Side-chain replacements in an antibody Fv against a DUF771 domain-containing protein

The starting design is an antibody Fv, with heavy (HC) and light (LC) chains each numbered sequentially. Its target is a DUF771 domain-containing protein, possibly just one domain of it. Nothing here rests on measurement: every structure and every effect on binding is predicted.

Target sequence: MGRQIRTNGDKWEVFSTVSDEVVGTFDTQHDVAVWLANDGLYRAKLNAIETLMTFPARWTIDDKYQNGSGKKYYSWLDSLYARSENGENWYQLVDDKLEELMKKK

Starting design: VH: EVQLVESGGGLVQPGGSLRLSCAASGFTFSNYNMSWVRQAPGKGPEWVANIYAETGKKHYVDSVKGRFTISRDNAKNSLYLQMNSLRAEDTAVYYCARTNQFTKYFEYWGQGTLVTVSS VL: DIQMTQSPSSLSASVGDRVTVTCRASEFIIISLNWYQQKPGKAPKVLIYAASVLESGVPSRFSGSGSGTDFTLTISSLQPEDFATYYCQQGLVTPWTFGQGTKLEIK

This is the structural model for those sequences.
């Protein structure tokens, strides 16, 4: 799973077994549920973006397509990280990219 | 308490114009994405337009592109919809709504303002 | 554009019944699916977002499930105040679209 839900006093914590750290602290169980749904949604959006950028609608045998598409995704991912560090909204950047890719002709 | 109050609806002839306003209170308006959602009599809701808080980027349903303009004035805690070249199919109750960032659900809705486009 | 198709268009049920409403997206929407309740003369009110997360203050008899294209709203034990029209709405890509609605009549 990679996520554990636990309590610490009056608070609810989401603990990452991948990073060995608390990644969220909340006042209620409902707030935890909200965070988990949002975290899962954006992980799925990133997977969709990767798929749409890396594996176009056909399984091409051409190594050129696969190698080129992989570079595009990682370059975009590096840009996402850099722009977020510069104060842009990470969620909006992901949403904008997925919107662009989903509005194919 | 979050409140959204629409105004500016009314009866207008086809080809006419109307400007809707929405007064927001109970939250930091400038931090939230805002939408107009309309509902024609006897029909389900239809999202019309959204304006993002962060970027000010605007999106529209295709049927209103080029005719409607969404805008906001954060100093006045107000959202607007300028409607030009109105058509009979634009007849609806128009709701102001606060748009959730994640799944784009409409968290809060106003009471709505009726726009009737009729000869 | 992503079309949202609800089933059934209307249904009648008794207090205490388990009621299920379905919503199908014409394209994959992950879990970007929201459910609303609307009573006559009122604006819609969000019940569930992200397919399965209950909005604050929504009774636990409401639940949502599904991902991808097929989604379900369930009321586990119908109450008199649940008479309303229910809408699903996708929020993955603009235009954000609603289903045509399911009218629930309590008998």
């Amino acid at each position: 799973m990679g996520r554990q839900i636990r309590t610490n006093g009056d608070k609810w914590e989401v603990f990452s077994t991948v990073s060995d750290e608390v990644v969220g602290t909340f006042d209620t169980q409902h707030d935890v549920a909200v965070w988990l749904a949002n975290d899962g949604l954006y992980r799925a959006k990133l997977n969709a973006i990767e798929t749409l950028m890396t594996f176009p609608a056909r399984w091409t045998i051409d190594d050129k397509y696969q190698n080129g598409s992989g570079k595009k995704y990682y370059s975009w991912l590096d840009s996402l990280y850099a722009r977020s560090e510069n104060g842009e909204n990470w969620y909006q950047l992901v949403d904008d990219k997925l919107e662009e890719l989903m509005k194919k002709k | 308490e979050v409140q959204l109050v629409e105004s500016g609806g009314g009866l207008v002839q086809p080809g006419g114009s109307l400007r809707l306003s929405c007064a927001a209170s109970g939250f930091t308006f400038s931090n939230y994405n805002m939408s107009w959602v309309r509902q024609a009599p006897g029909k389900g809701p239809e999202w019309v337009a959204n304006i993002y808080a962060e970027t000010g980027k605007k999106h529209y349903v295709d049927s209103v592109k080029g005719r409607f303009t969404i805008s906001r004035d954060n100093a006045k805690n107000s959202l607007y919809l300028q409607m030009n070249s109105l058509r009979a199919e634009d007849t609806a109750v128009y709701y102001c709504a606060r748009t959730n960032q994640f799944t784009k659900y409409f968290e809060y809705w106003g009471q709505g303002t009726l726009v009737t486009v009729s000869s | 554009d992503i079309q949202m198709t609800q089933s059934p268009s209307s249904l009648s049920a008794s207090v205490g019944d388990r009621v299920t409403v379905t919503c199908r997206a014409s394209e994959f929407i992950i879990i970007s699916l929201n459910w609303y309740q609307q009573k006559p003369g009122k604006a819609p009110k969000v019940l569930i977002y992200a397919a399965s997360v209950l909005e604050s203050g929504v009774p636990s008899r409401f639940s949502g499930s599904g991902s991808g294209t097929d989604f379900t709203l369930t009321i586990s034990s119908l109450q008199p105040e649940d008479f309303a029209t229910y809408y699903c709405q996708q929020g993955l890509v603009t235009p954000w679209t609603f289903g045509q609605g399911t009218k629930l009549e309590i008998k």

The Fv sits on a mostly helical site. In CDR-H3, HC F102 lies against target N38, Y42 and Y91, HC Q101 hydrogen-bonds to target Q92 and D95, and HC K104 forms a salt bridge with target D95. From CDR-H2, HC K57 pairs with target D96. LC I30 and I31 cover target L41, while CDR-L3 reaches target L98, E99, M102 and K103. Each mutant is built on the best design so far, called the working design, and compared with it.

1. LC S32N/L54I/T94I ranks worse than the starting design. Before replacement, LC S32 in CDR-L1 grazes target L41 and K45, LC L54 in CDR-L2 grazes target H30, and LC T94 in CDR-L3 hydrogen-bonds to target E99 and K103 through both backbone and side chain. The mutant cannot be placed reliably, so its contacts are unknown. Isoleucine lacks threonine's hydroxyl, a plausible cost, though any of the three replacements could contribute.

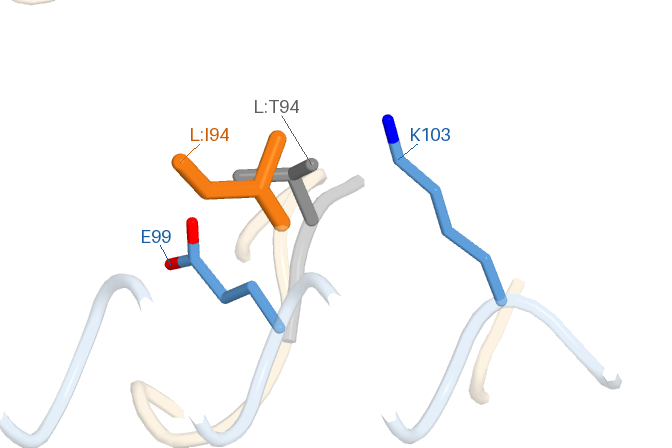
LC T94I beside target E99 and K103, with the old side chain in gray, the new one in orange and target residues in blue. These views use one predicted model apiece and draw its polar contacts as dashes; the text counts only contacts that most of the models share.

2. HC Q101R with LC S32D/S56R is predicted to diminish binding. No dependable binding mode emerges. Arginine may be too long for the space where HC Q101 bonds to target Q92 and D95, but that is an inference. LC S32D also puts a charge at the edge of the interface, while LC S56 in CDR-L2 has no lasting contact to lose.

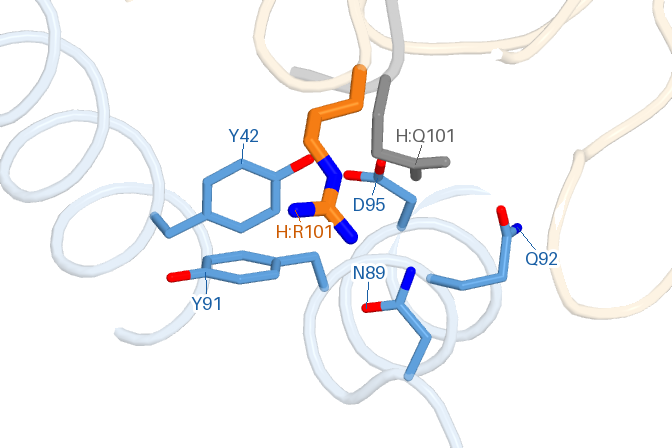
HC Q101R with target Y42, N89, Y91, Q92 and D95.

3. With LC S56K/V93I, predicted affinity rises. LC position 56 makes no persistent contact as either serine or lysine. In CDR-L3, the larger LC I93 keeps valine's contacts with target E99 and M102 but not K103, and HC Q101 loses its bond to target Q92. Extra nonpolar surface could suit the methionine, but the contacts do not account for the gain. Both replacements enter the working design.

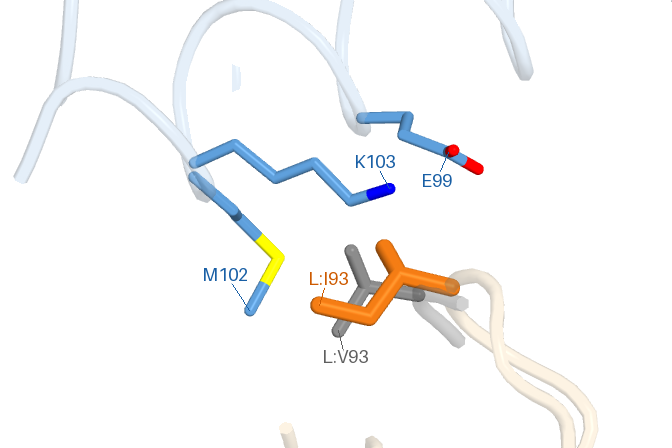
LC V93I with target E99, M102 and K103.

4. LC I30E/L92Y is predicted to destabilize the complex. At LC position 30 in CDR-L1, glutamate still meets target L41 and A44 but loses isoleucine's contact with K45, leaving a charge against nonpolar side chains. At LC position 92 in CDR-L3, tyrosine lies against target L41 and K45, whereas leucine meets M102. Elsewhere, HC N33 and K104 gain hydrogen bonds to target Q92 and Y42, respectively, and LC I93 reaches target L98, but LC T94 loses its side-chain bond to target K103. New contacts alone do not make a better design.

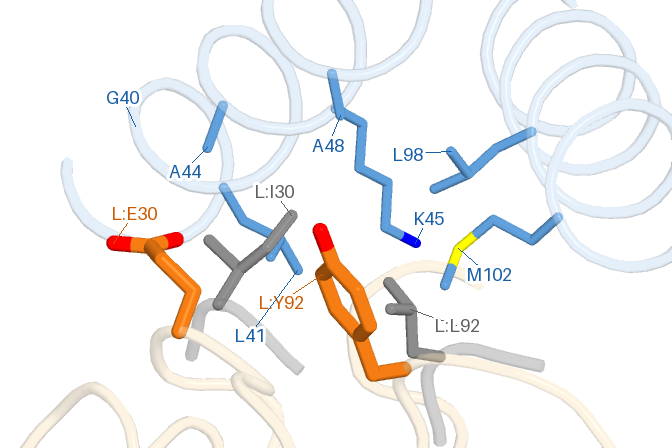
LC L92Y and I30E among target L41, A44, K45, L98 and M102.

5. The predicted effect of HC E54Q with LC I30D/L54S is strongly negative, and the mutant's placement is uncertain. In the working design, HC E54 in CDR-H2 hydrogen-bonds to target N89, and glutamine would remove its charge. LC L54 has only a glancing contact to give up. LC I30D again offers an acid to target L41 and A44, a likely mismatch, although its share of the loss is unknown.

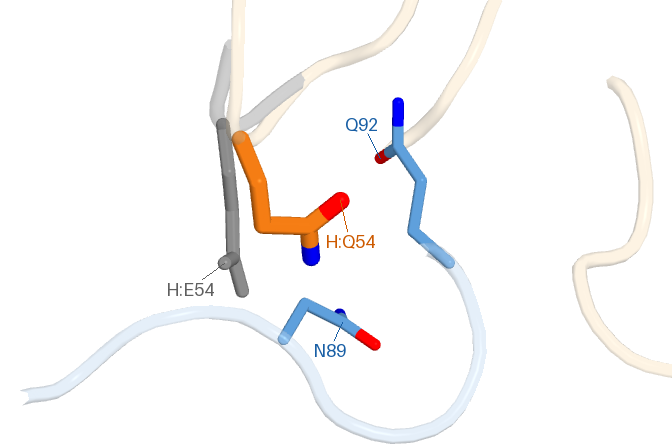
HC E54Q near target N89 and Q92, with the mutant laid onto the earlier design's pose.

6. HC N33D/Y52W/F102Y is predicted to boost binding. HC position 33 in CDR-H1 has no sustained contact before or after. HC W52 in CDR-H2 rests on target Q92 as tyrosine does, and HC Y102 keeps phenylalanine's partners, target N38, Y42 and Y91. HC Q101 gains a hydrogen bond to target N89, and HC K104 no longer sits near the like charge of target K45. Broader aromatic surfaces and less repulsion may both help, but no single replacement can be credited. All three are carried forward.

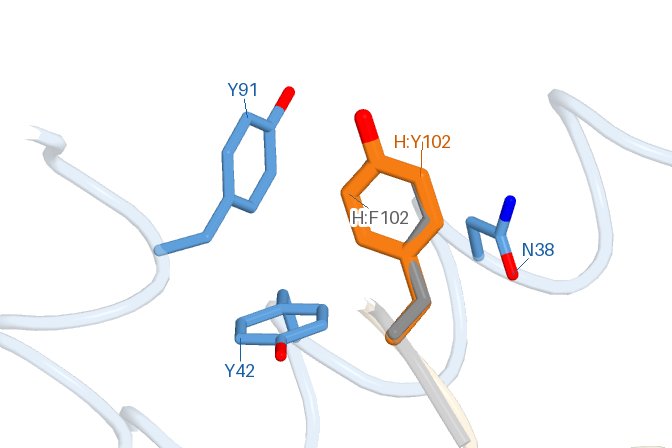
HC F102Y with target N38, Y42 and Y91.

7. For LC L54R/T94I, predicted affinity falls sharply. No trustworthy model of the complex results. Arginine introduces a long, charged side chain near target H30, and isoleucine again removes the hydroxyl that bonds to target E99 and K103. Mutant 1 changes the same two positions, so their effects remain entangled.

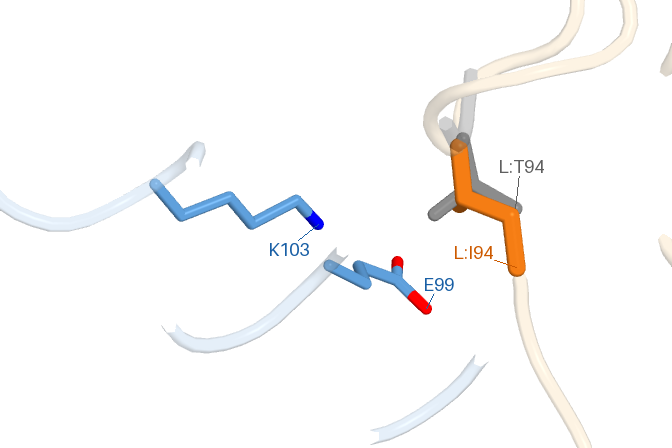
LC T94I next to target E99 and K103.

8. HC K57V with LC E27I ranks far worse, and the Fv finds no clear position on the target. Valine cannot reproduce the salt bridge from HC K57 to target D96. Since LC E27 in CDR-L1 only brushes target M102, the lost charge pair is the likelier cause, though it is not tested alone.

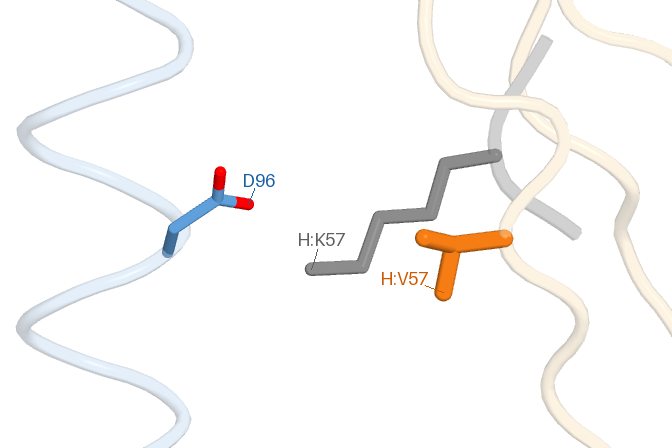
HC K57V with target D96.

9. HC T55Y with LC T94W is predicted to destabilize the complex greatly. Both replace a small threonine with a bulky ring, one in CDR-H2 at the fringe of target Q92, the other at target E99 and K103. Crowding and lost hydrogen bonds are reasonable suspects, but the modelled arrangement is too uncertain to show either.

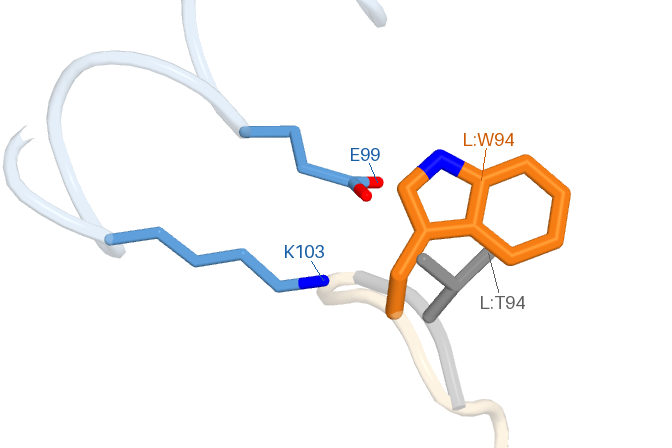
LC T94W near target E99 and K103, with the mutant laid onto the earlier design's pose.

10. HC Y102D with LC I93Y/T94R has a large negative predicted effect. The mutant gives no credible complex. Aspartate removes the ring that lies against target N38, Y42 and Y91, while two bigger side chains enter CDR-L3 beside target E99, M102 and K103. Arginine might pair with target E99, but would also approach the positive K103. Any of these changes could be costly.

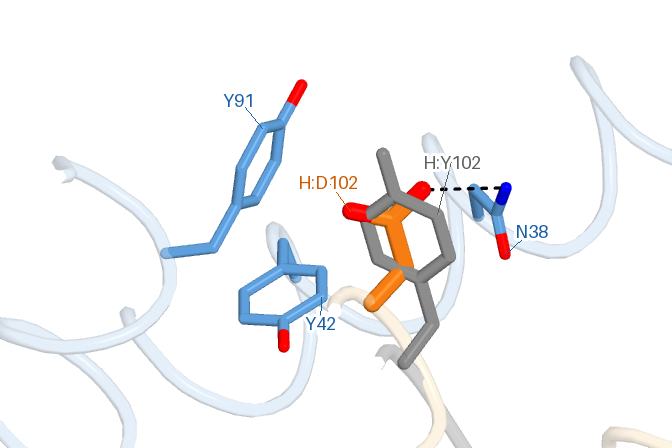
HC Y102D with target N38, Y42 and Y91.

11. LC Y49L is predicted to stabilize the complex. This framework tyrosine only skims target H30 and V34 in the working design, and leucine makes no regular contact at all. Nearby, however, LC V53 gains contact with target A33. The smaller side chain may let CDR-L2 settle closer to the helix. The gain belongs to this lone replacement, which joins the working design.

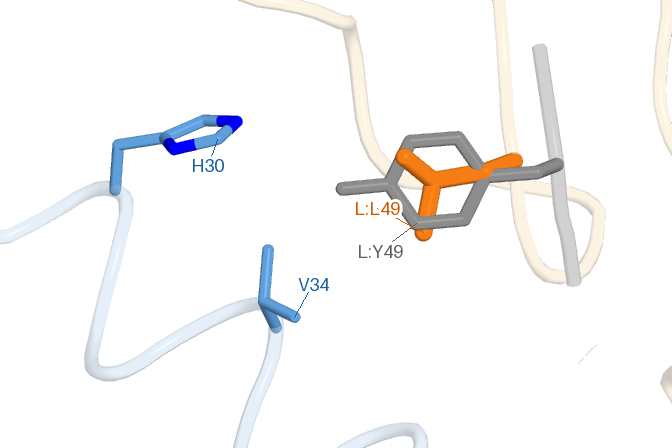
LC Y49L with target H30 and V34.

12. HC K57R leaves predicted affinity about the same. Arginine forms the salt bridge to target D96 just as lysine does, suggesting that either long, positive side chain serves. The working design keeps lysine.

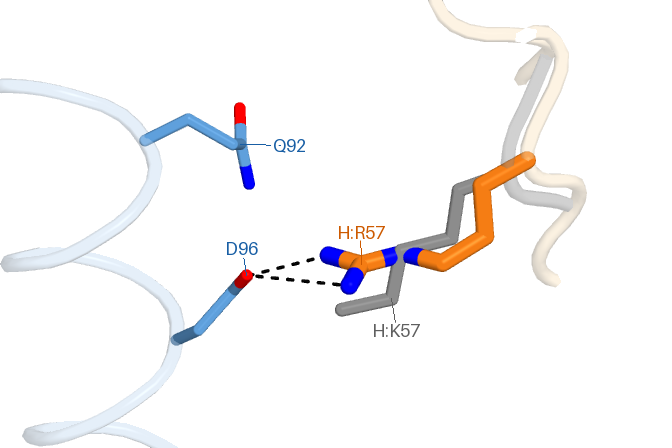
HC K57R with target Q92 and D96.

13. The predicted effect of HC Y105R is essentially neutral. Neither side chain at this CDR-H3 position engages the target consistently, which may explain the tolerance. Elsewhere, LC K56 trades its packing against target H30 for a backbone hydrogen bond to it, and LC I30 loses contact with target L41. The replacement is not kept.

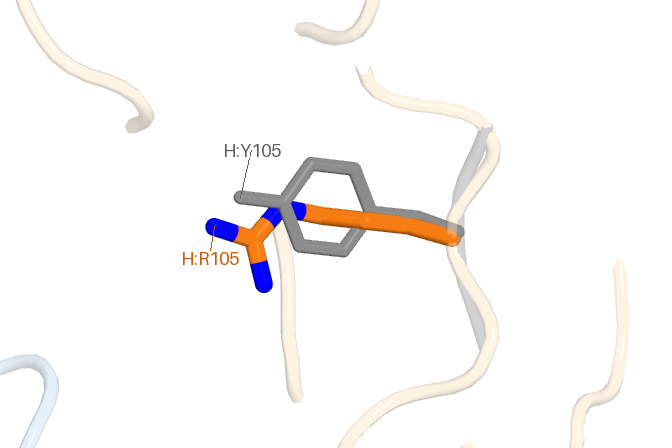
HC Y105R, with no target residue close enough to be drawn.

14. HC K104E with LC F28V/T94S is predicted to diminish binding severely, and its geometry remains unresolved. Glutamate would turn the salt bridge with target D95 into a repulsion. LC F28 in CDR-L1 has only marginal contact with target M102. Serine keeps a hydroxyl at LC position 94 but lacks threonine's methyl group, and the accompanying charge reversal makes it impossible to judge separately.

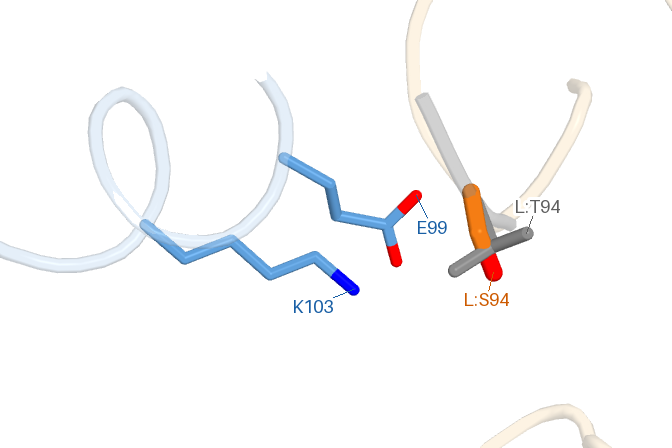
LC T94S near target E99 and K103, with the mutant laid onto the earlier design's pose.

15. HC K57R with LC S32D ranks about level with the working design. HC R57 preserves the bridge to target D96. Where serine only skims target L41, LC D32 rests against it and adds a salt bridge to target K45. Since HC K57R alone is neutral, the new bridge appears to add little, perhaps because pairing charges costs them their surrounding water. Neither replacement is kept.

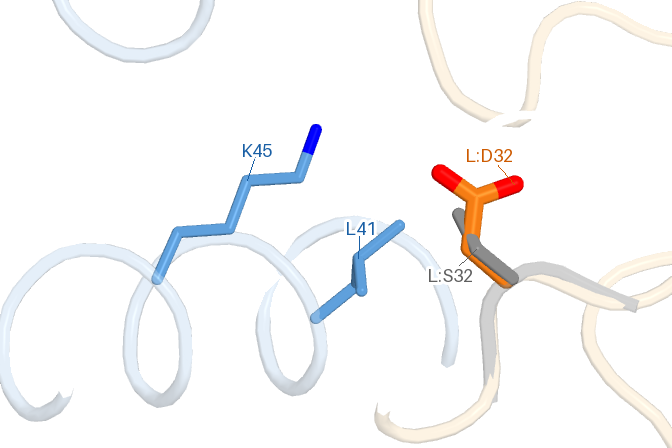
LC S32D with target L41 and K45.

The best design overall is mutant 11, carrying HC N33D/Y52W/F102Y and LC Y49L/S56K/V93I. It ranks far better than the start, and its interface is predicted with moderate confidence.

Final design: VH: EVQLVESGGGLVQPGGSLRLSCAASGFTFSNYDMSWVRQAPGKGPEWVANIWAETGKKHYVDSVKGRFTISRDNAKNSLYLQMNSLRAEDTAVYYCARTNQYTKYFEYWGQGTLVTVSS VL: DIQMTQSPSSLSASVGDRVTVTCRASEFIIISLNWYQQKPGKAPKVLILAASVLEKGVPSRFSGSGSGTDFTLTISSLQPEDFATYYCQQGLITPWTFGQGTKLEIK

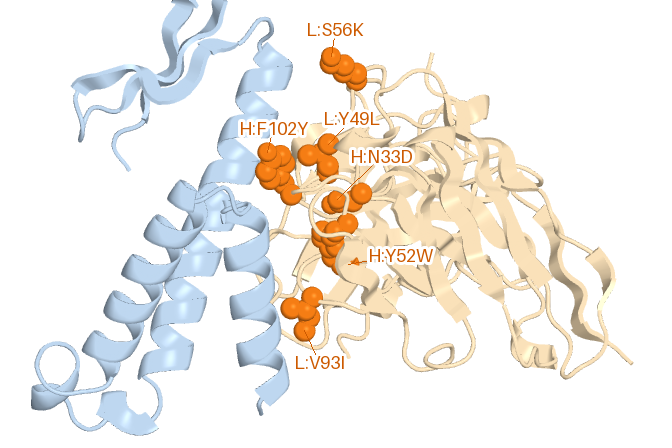
The whole final complex, with the target in pale blue, the binder in pale orange and side chains that differ from the start as orange spheres.

For this target, the predictions favor aromatic rings at HC 102, against target N38, Y42 and Y91, and at HC 52, against target Q92. They favor positive side chains facing the target's acids: lysine or arginine at HC 57 for D96, and lysine at HC 104 for D95. HC E54 and Q101 supply hydrogen bonds to target N89. Aliphatic side chains suit LC 30 and 31 over target L41, and LC 92 and 93 around target M102. Leucine is preferred to tyrosine at LC 49, with neighboring CDR-L2 meeting target H30, A33 and V34.

Threonine is the safest choice at LC 94, where it bonds to target E99 and K103: every mutant replacing it ranks worse, although none changes it alone. With the same caveat, the predictions argue against acids at LC 30, losing the ring at HC 102, and removing or reversing the positive charges at HC 57 and 104.